Engineer: The target is a DUF4440 domain-containing protein from Actinomycetes: MTFTPSDEDITSVLDWFARWDALCAERDLEALADMAMFPVNAVTDGSAESWDRERFLRDFGAALGDGGLELRSTRSPLFLSADLVFVVTDAEFGSGAEAGSMRYGDLLVRKDGRWLYQTMAQGGW

The starting nanobody, numbered sequentially along its chain, is: QVQLQESGGGLVQAGGSLRLSCAASGNTYVLLMMGWYRQAPGKEREFVAAIMLMPFKKYADSVKGRFTISRDNAKNTVYLQMNSLKPEDTAVYYCASKRDTYWGQGTQVTVSS

The two are predicted to dock like this:
Amino acid sequence: MTFTPSDEDITSVLDWFARWDALCAERDLEALADMAMFPVNAVTDGSAESWDRERFLRDFGAALGDGGLELRSTRSPLFLSADLVFVVTDAEFGSGAEAGSMRYGDLLVRKDGRWLYQTMAQGGW
Amino acid sequence: QVQLQESGGGLVQAGGSLRLSCAASGNTYVLLMMGWYRQAPGKEREFVAAIMLMPFKKYADSVKGRFTISRDNAKNTVYLQMNSLKPEDTAVYYCASKRDTYWGQGTQVTVSS
Repeated sequence: MTFTPSDEDITSVLDWFARWDALCAERDLEALADMAMFPVNAVTDGSAESWDRERFLRDFGAALGDGGLELRSTRSPLFLSADLVFVVTDAEFGSGAEAGSMRYGDLLVRKDGRWLYQTMAQGGW
Repeated sequence: QVQLQESGGGLVQAGGSLRLSCAASGNTYVLLMMGWYRQAPGKEREFVAAIMLMPFKKYADSVKGRFTISRDNAKNTVYLQMNSLKPEDTAVYYCASKRDTYWGQGTQVTVSS
């Protein structure tokens, strides 16, 4: 049987991202790490790596920058099961002739009633 | 229009370090996907490192563990920290944006033995 998420299931994922985005803006790396299941996978074109907590705190923090970019993100959850969701984010930025967009994916796993970040996926390099 | 300007190249002894900078002007969103390439005389341009929005960093195998790419959004600048330099790292280093294939003019790095 195919799993069909409830409105509450969908809302729980979107609320998780709202919290994640807020913590990124605050640069609260320890709180972000507490929202992840380690190892976290980093997957891109032709490459895959697994990060432990120490590497996540170092490398995610270093790459996050000062958080000065304004992105307009739309999240589209695709539930693979009740406790496994792949989320596609369409991020838009800029305006007019310099407007652009990018797409990336995240895999979340629900464990003990909590969504945890497990895989980050971005391509196009 | 977007302009990319590299700086920080120079002559360094083997085992030394350099930090390259790539300053972007115009469209600040070009920093979302930025990379470094290098080209030695008589060779094809090769990938060195890239940094992306979902804070991935990607490195060529030949530089892993020695080079670090980073981004400072407030300064519209991407950096390449190059440590433990070897003579085979000698090349012109170019920064590039994934979007619209913008390229800088390059900065020379020469590593003497």

Analyst: All structures and binding effects discussed here are computed, not measured.

Engineer: What does p.Met33Ser/p.Leu53Met do to the nanobody?

Analyst: The candidate ranks level with the starting design, which stays. In CDR1, Met33 lies against target Met102, Gly124 and Trp125, while the shorter serine reaches only Trp125. In CDR2, Met53 keeps leucine's hydrophobic contacts with target Leu71, Met102 and Tyr104 but loses a backbone hydrogen bond to Gln122.

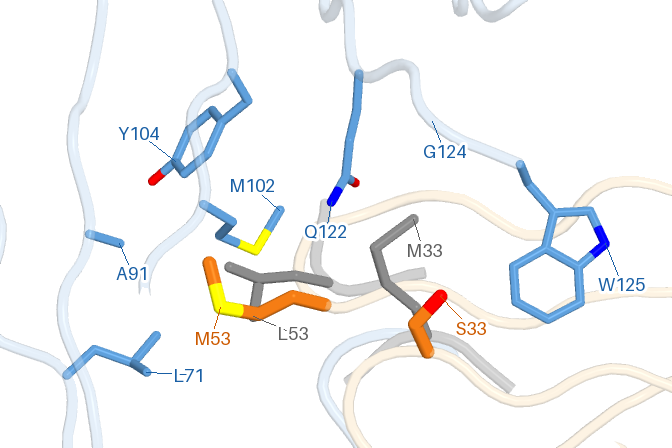
Close-up of p.Met33Ser/p.Leu53Met with target Leu71, Met102, Tyr104 and Trp125, showing old side chains in gray, new ones in orange and target residues in blue. Only one of the repeated predictions is pictured each time, with dashes for its possible hydrogen bonds; the text goes by what most predictions agree on, which may be fewer bonds.

Engineer: And p.Ser97Tyr, in CDR3?

Analyst: Predicted binding is essentially unchanged, so it is not kept. Serine grazes target Trp125 and tyrosine only grazes target Phe93, so the added ring finds little to bury itself against.

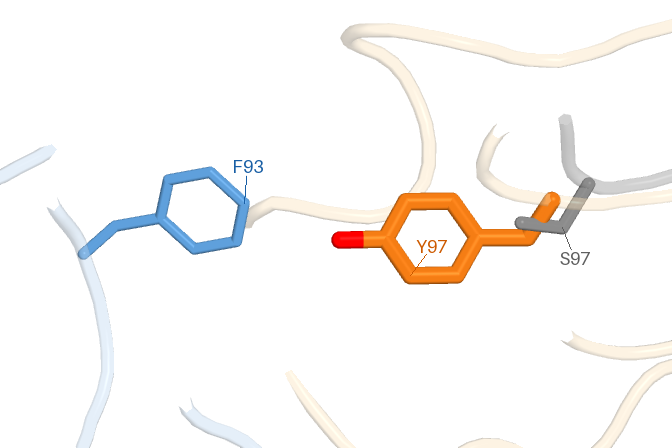
p.Ser97Tyr beside target Phe93.

Engineer: How about p.Leu32Met/p.Met33Ser, both in CDR1?

Analyst: It ties with the starting design and is set aside. Residue 32 stays against target Phe93 and trades Leu69 for Leu71, one hydrophobic neighbor for another. Ser33 again retains only target Trp125, suggesting that methionine's longer reach is dispensable.

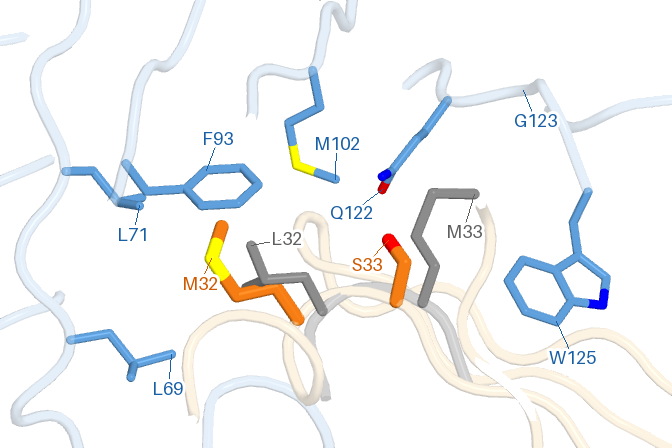
p.Leu32Met/p.Met33Ser with target Leu69, Leu71, Phe93 and Trp125.

Engineer: What happens with p.Met54Gln/p.Phe56Met in CDR2?

Analyst: This candidate ranks higher and becomes the current lead. Gln54 preserves methionine's contact with target Tyr104 and its backbone hydrogen bond to Gln122. It also nestles against target Met120 and Gln122, and hydrogen-bonds to Asp106 and the Gly105 backbone. Residue 56 keeps target Ala42 and Met120 while exchanging Val43 and Thr44 for Ala121 and Gln122. An amide satisfying polar groups on the target's strands is a plausible benefit, though the mutations are not separated.

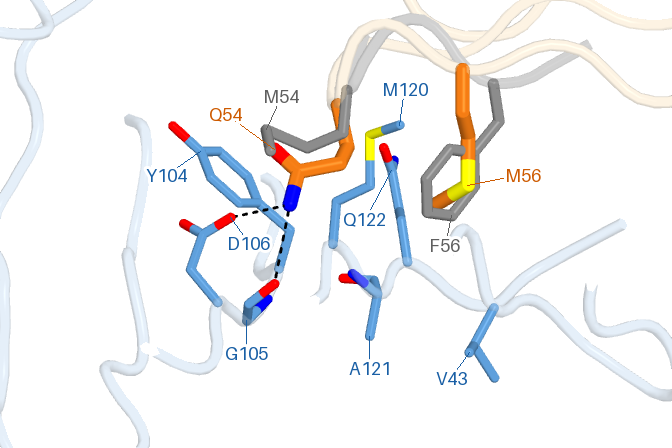
p.Met54Gln/p.Phe56Met with target Tyr104, Gly105, Asp106, Met120 and Gln122.

Engineer: Where does p.Gly35Ser/p.Lys58Arg land?

Analyst: Lower than the current lead, so both are dropped. Gly35 in CDR1 skims target Trp125, whereas serine makes no steady contact. Arg58 in CDR2 keeps lysine's contacts with target Thr44 and the Asp45 backbone, and adds Ser47. Nanobody Phe47 loses target Trp125, so the tryptophan's seat may be disturbed, but either mutation could be responsible.

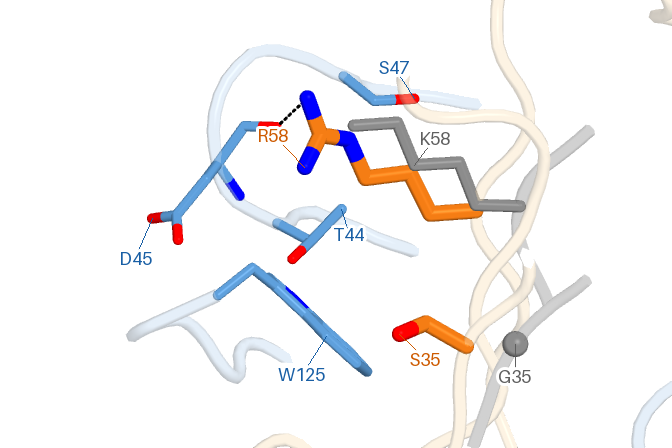
p.Gly35Ser/p.Lys58Arg with target Thr44, Asp45, Ser47 and Trp125.

Engineer: What about p.Thr28Arg/p.Met34Ala in CDR1?

Analyst: The pair is predicted to bind more tightly and takes over as the current lead. Thr28 has no steady partner, but Arg28 forms a salt bridge and a backbone hydrogen bond with target Glu98, which nanobody Tyr29 now touches too. Residue 34 only brushes target Trp125 either way. Charge pairing may help, although alanine could also contribute by letting the loop settle differently.

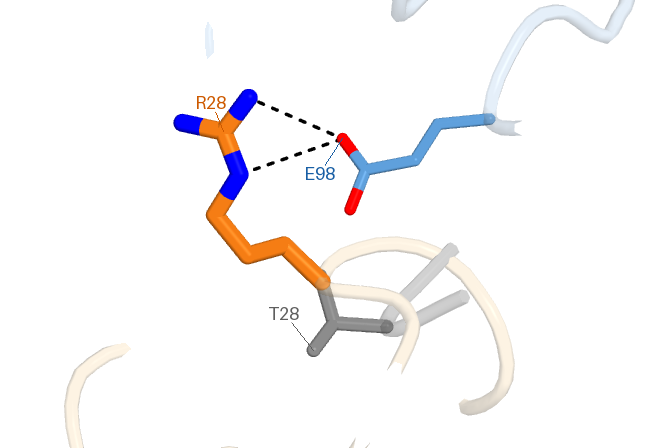
p.Thr28Arg beside target Glu98.

Engineer: Suppose that alanine changes again, with p.Ala34Ile.

Analyst: It underperforms in silico, and alanine stays. Both side chains have just a glancing contact with target Trp125, but nanobody Arg28 loses its backbone hydrogen bond to target Glu98, and Tyr29 loses that residue too. The branched side chain may shift CDR1 indirectly.

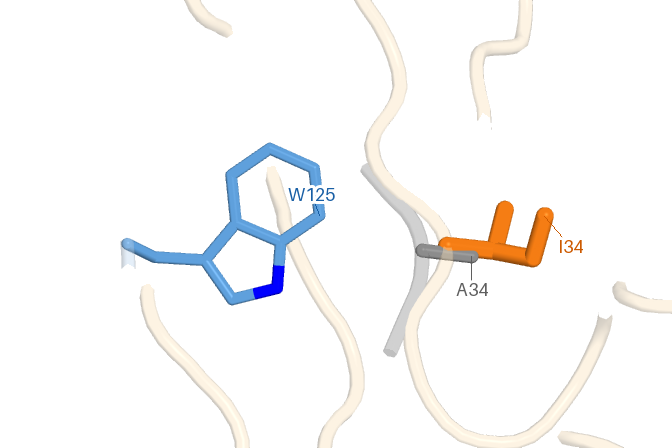
p.Ala34Ile near target Trp125.

Engineer: How does p.Tyr29Leu/p.Gln54Trp fare?

Analyst: It ranks far lower and is discarded. Tyr29 rests against target Leu69, Phe93, Gly94 and Glu98, and leucine holds none of them steadily. Trp54 contacts target Leu64 and Tyr104 but forfeits glutamine's hydrogen bonds to Gly105, Asp106, Tyr117 and Gln122. A bulky ring probably suits that polar site poorly, though both loops change at once.

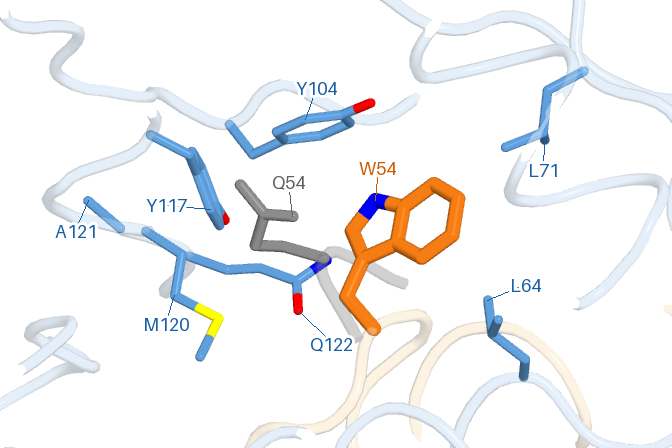
p.Gln54Trp with target Leu64, Tyr104, Tyr117 and Gln122.

Engineer: And p.Tyr29Met/p.Gly35Leu?

Analyst: Predicted binding is much weaker, so the current lead stands. Met29 keeps target Leu69 and Phe93 but loses Gly94 and Glu98, and nanobody Arg28 lets go of Glu98 as well. Leu35, like glycine, scarcely meets target Trp125, while nanobody Met33 loses it. Crowding at 35 could contribute, as could the missing tyrosine.

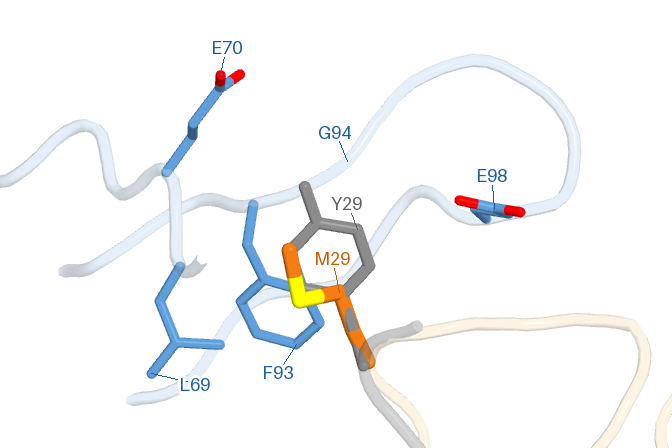
p.Tyr29Met with target Leu69, Phe93, Gly94 and Glu98.

Engineer: What does p.Ala50Ile do in CDR2?

Analyst: The ranking holds steady, and alanine is retained. Both residues sit against target Trp125, so the extra bulk finds no new partner. Nanobody Lys58 meanwhile trades target Thr44 and hydrogen bonds to the Asp45 and Trp125 backbones for contact with Ser47.

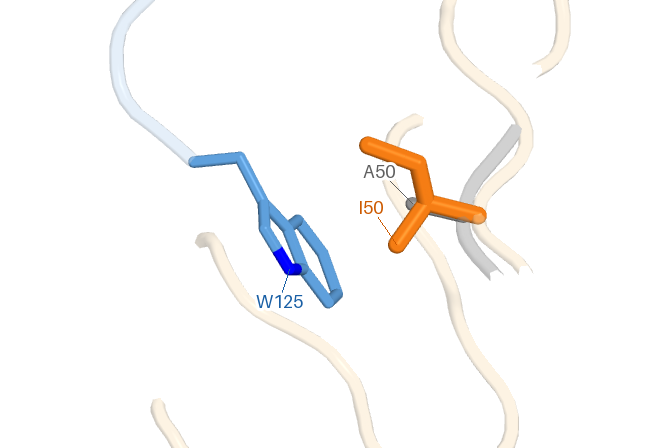
p.Ala50Ile beside target Trp125.

Engineer: What comes of p.Met33Asn/p.Met56Phe?

Analyst: It performs about as well in silico and is not adopted. Asn33 keeps target Met102 and Trp125, losing Gly124. Phenylalanine at 56 retains target Ala42 and Met120 but gives up Val43, Trp51, Ala121 and Gln122. That it can return without evident cost hints that Gln54 drove the earlier CDR2 gain.

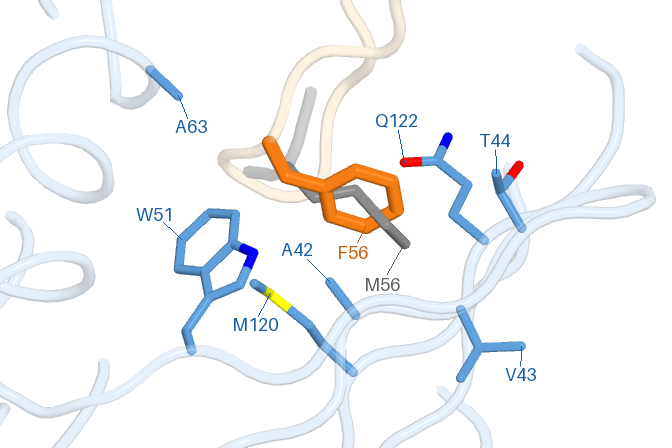
p.Met56Phe with target Ala42, Val43, Trp51 and Met120.

Engineer: And with isoleucine instead, p.Met33Ile/p.Met56Phe?

Analyst: That candidate ranks lower, leaving the current lead in place. Ile33 touches target Met102 and Trp125, just as asparagine does, and Phe56 meets target Ala42, Met120 and Gln122. Only residue 33 differs from the previous candidate, so isoleucine looks responsible. Its own contacts do not explain why, though its branched shape may fit awkwardly.

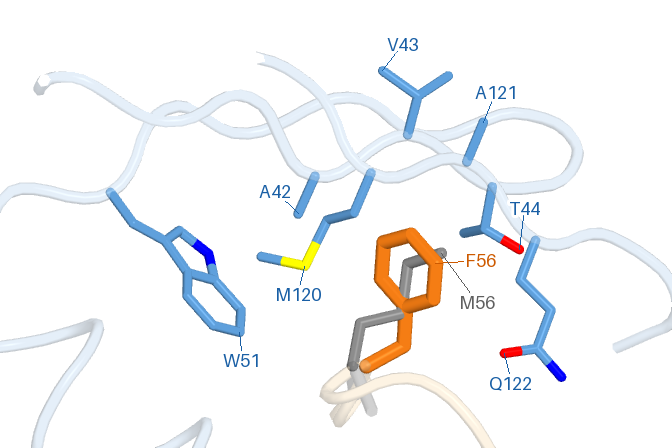
p.Met56Phe with target Ala42, Met120 and Gln122.

Engineer: How does p.Lys98Arg in CDR3 compare?

Analyst: It ranks about the same, and lysine stays. Arginine preserves the charge and the contact with target Trp125, but loses Gly124 and the hydrogen bond to its backbone. That bond seems to count for little.

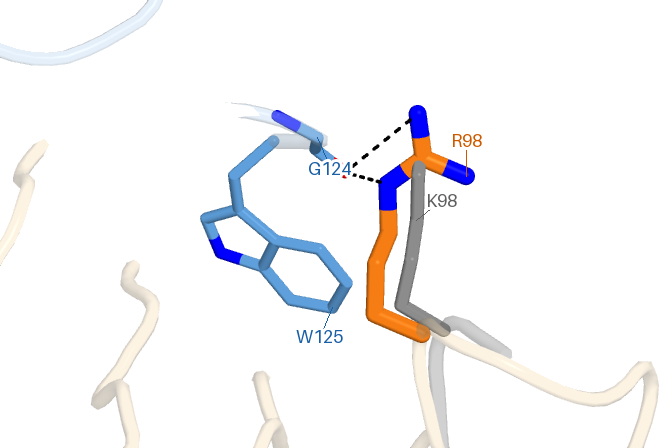
p.Lys98Arg with target Gly124 and Trp125.

Engineer: What about p.Lys57Pro in CDR2?

Analyst: It outperforms the current lead in silico by a wide margin and replaces it. Lys57 lies along target Asp59, Ala62 and Ala63, with a salt bridge to Asp59. Proline gives up the bridge and Ala62, keeps touching Asp59 and Ala63, and gains target Trp51. Framework Arg71 of the nanobody also settles against target Ala63. Proline's ring may stiffen the loop while fitting between the tryptophan and the helix, outweighing the lost charge pair.

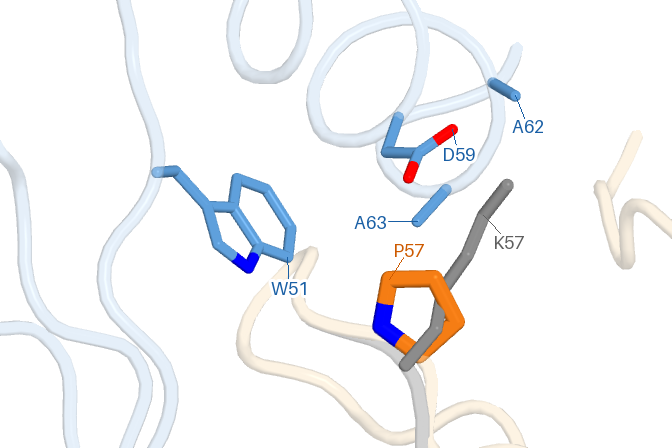
p.Lys57Pro with target Trp51, Asp59, Ala62 and Ala63.

Engineer: What is the effect of p.Tyr29Ser/p.Met56Trp?

Analyst: There is no clear change in rank, so neither is carried forward. Ser29 loses target Phe93 and Glu98 and hardly reaches Gly94. Trp56 keeps target Ala42, Trp51 and Met120, and trades Val43, Ala121 and Gln122 for Val40, Phe56, Phe60 and Tyr117, hydrogen-bonding to the last. Gains in this aromatic pocket may offset losses in CDR1, or tyrosine may matter less than its contacts suggest.

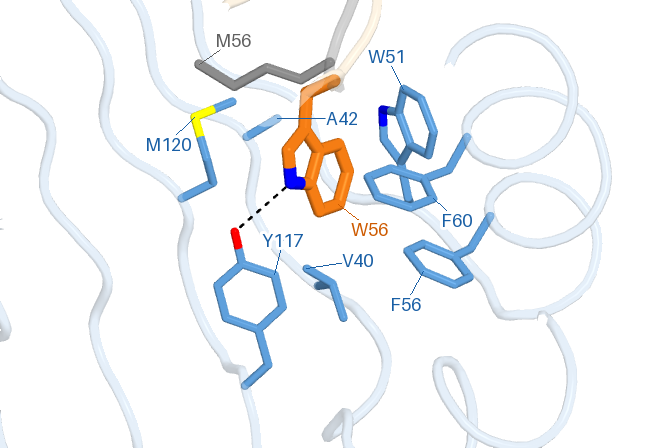
p.Met56Trp with target Val40, Trp51, Phe56, Phe60 and Tyr117.

Engineer: And p.Pro55Ser, also in CDR2?

Analyst: It is predicted to bind more weakly, so proline remains. Pro55 fits against Phe60, Ala63 and Leu64 on the target's helix, while serine makes only faint contacts. Nanobody Gln54 also loses its hydrogen bonds to target Gly105 and Asp106. Proline probably both fills a hydrophobic spot and positions its neighbor.

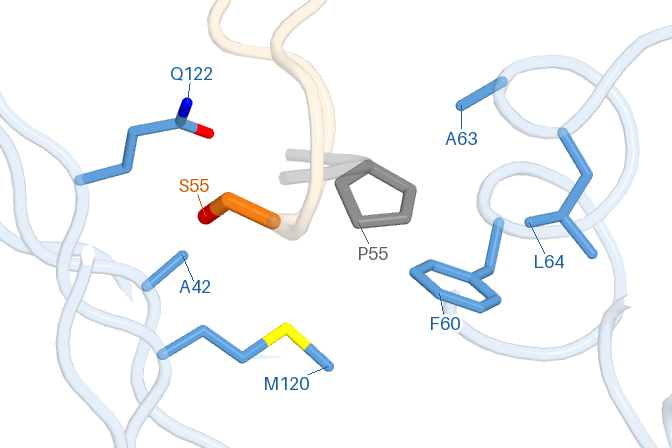
p.Pro55Ser with target Phe60, Ala63, Leu64 and Gln122.

Engineer: How does p.Met33Ile/p.Pro55Phe do?

Analyst: This one underperforms in silico and is left behind. Ile33 again loses target Gly124. Phe55 leaves the helix for target Ala42, Met120, Ala121 and Gln122, and nanobody Gln54 loses target Tyr104 and its bond to Gly105. Hydrophobic bulk may be no substitute for proline's shape, but isoleucine is already suspect, so the cause is uncertain.

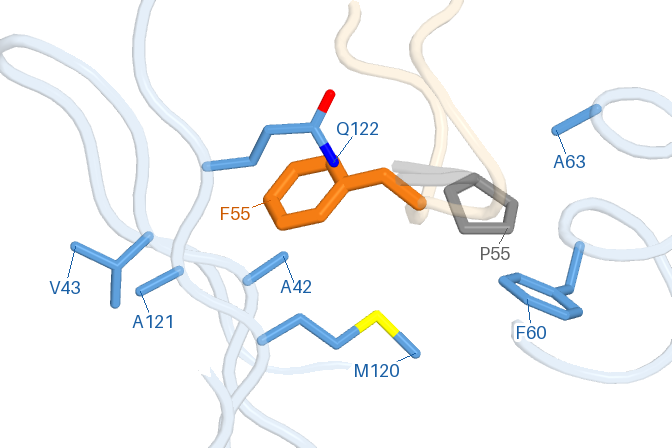
p.Pro55Phe with target Ala42, Phe60, Ala63, Met120 and Gln122.

Engineer: Which design comes out best overall?

Analyst: The one carrying p.Thr28Arg/p.Met34Ala/p.Met54Gln/p.Phe56Met/p.Lys57Pro ranks far higher than the start, with a confidently predicted interface. Its sequence is: QVQLQESGGGLVQAGGSLRLSCAASGNRYVLLMAGWYRQAPGKEREFVAAIMLQPMPKYADSVKGRFTISRDNAKNTVYLQMNSLKPEDTAVYYCASKRDTYWGQGTQVTVSS

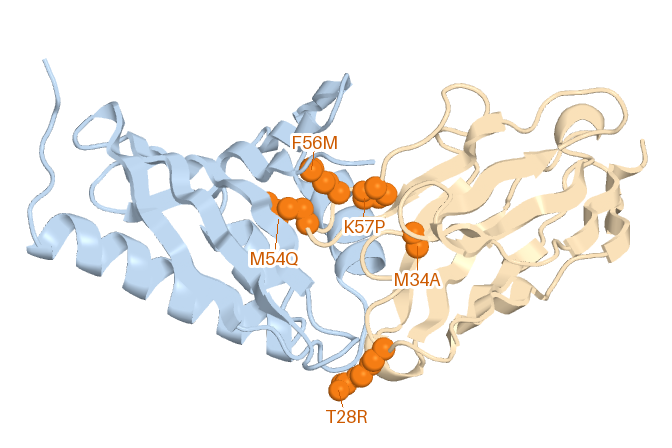
The whole final complex, with the target in pale blue, the nanobody in pale orange and side chains that differ from the start as orange spheres.

Engineer: So what does this target want from a binder?

Analyst: The predictions favor an interface centered on CDR2. That means proline at nanobody positions 55 and 57, against the target's helix and Trp51, and glutamine at 54, hydrogen-bonding to target Gly105 and Asp106. Hydrophobic residues flank this glutamine: 53 meets target Leu71, Met102 and Tyr104, while 56 meets Ala42 and Met120 and appears to accept methionine or an aromatic ring.

In CDR1, they favor arginine at 28 near target Glu98 together with alanine at 34, although the salt bridge does not persist in the final model. Nanobody Tyr29 and Leu32 cover target Phe93, and Met33, Tyr37, Phe47 and Ala50 surround target Trp125.

They disfavor serine at 55 and isoleucine at 34, and probably isoleucine at 33. Tryptophan at 54, phenylalanine at 55, leucine or methionine at 29, arginine at 58 and replacements for Gly35 also call for caution, though each appears only in lower-ranking pairs. Extra bulk at 50, 97 or 98 brings no predicted gain.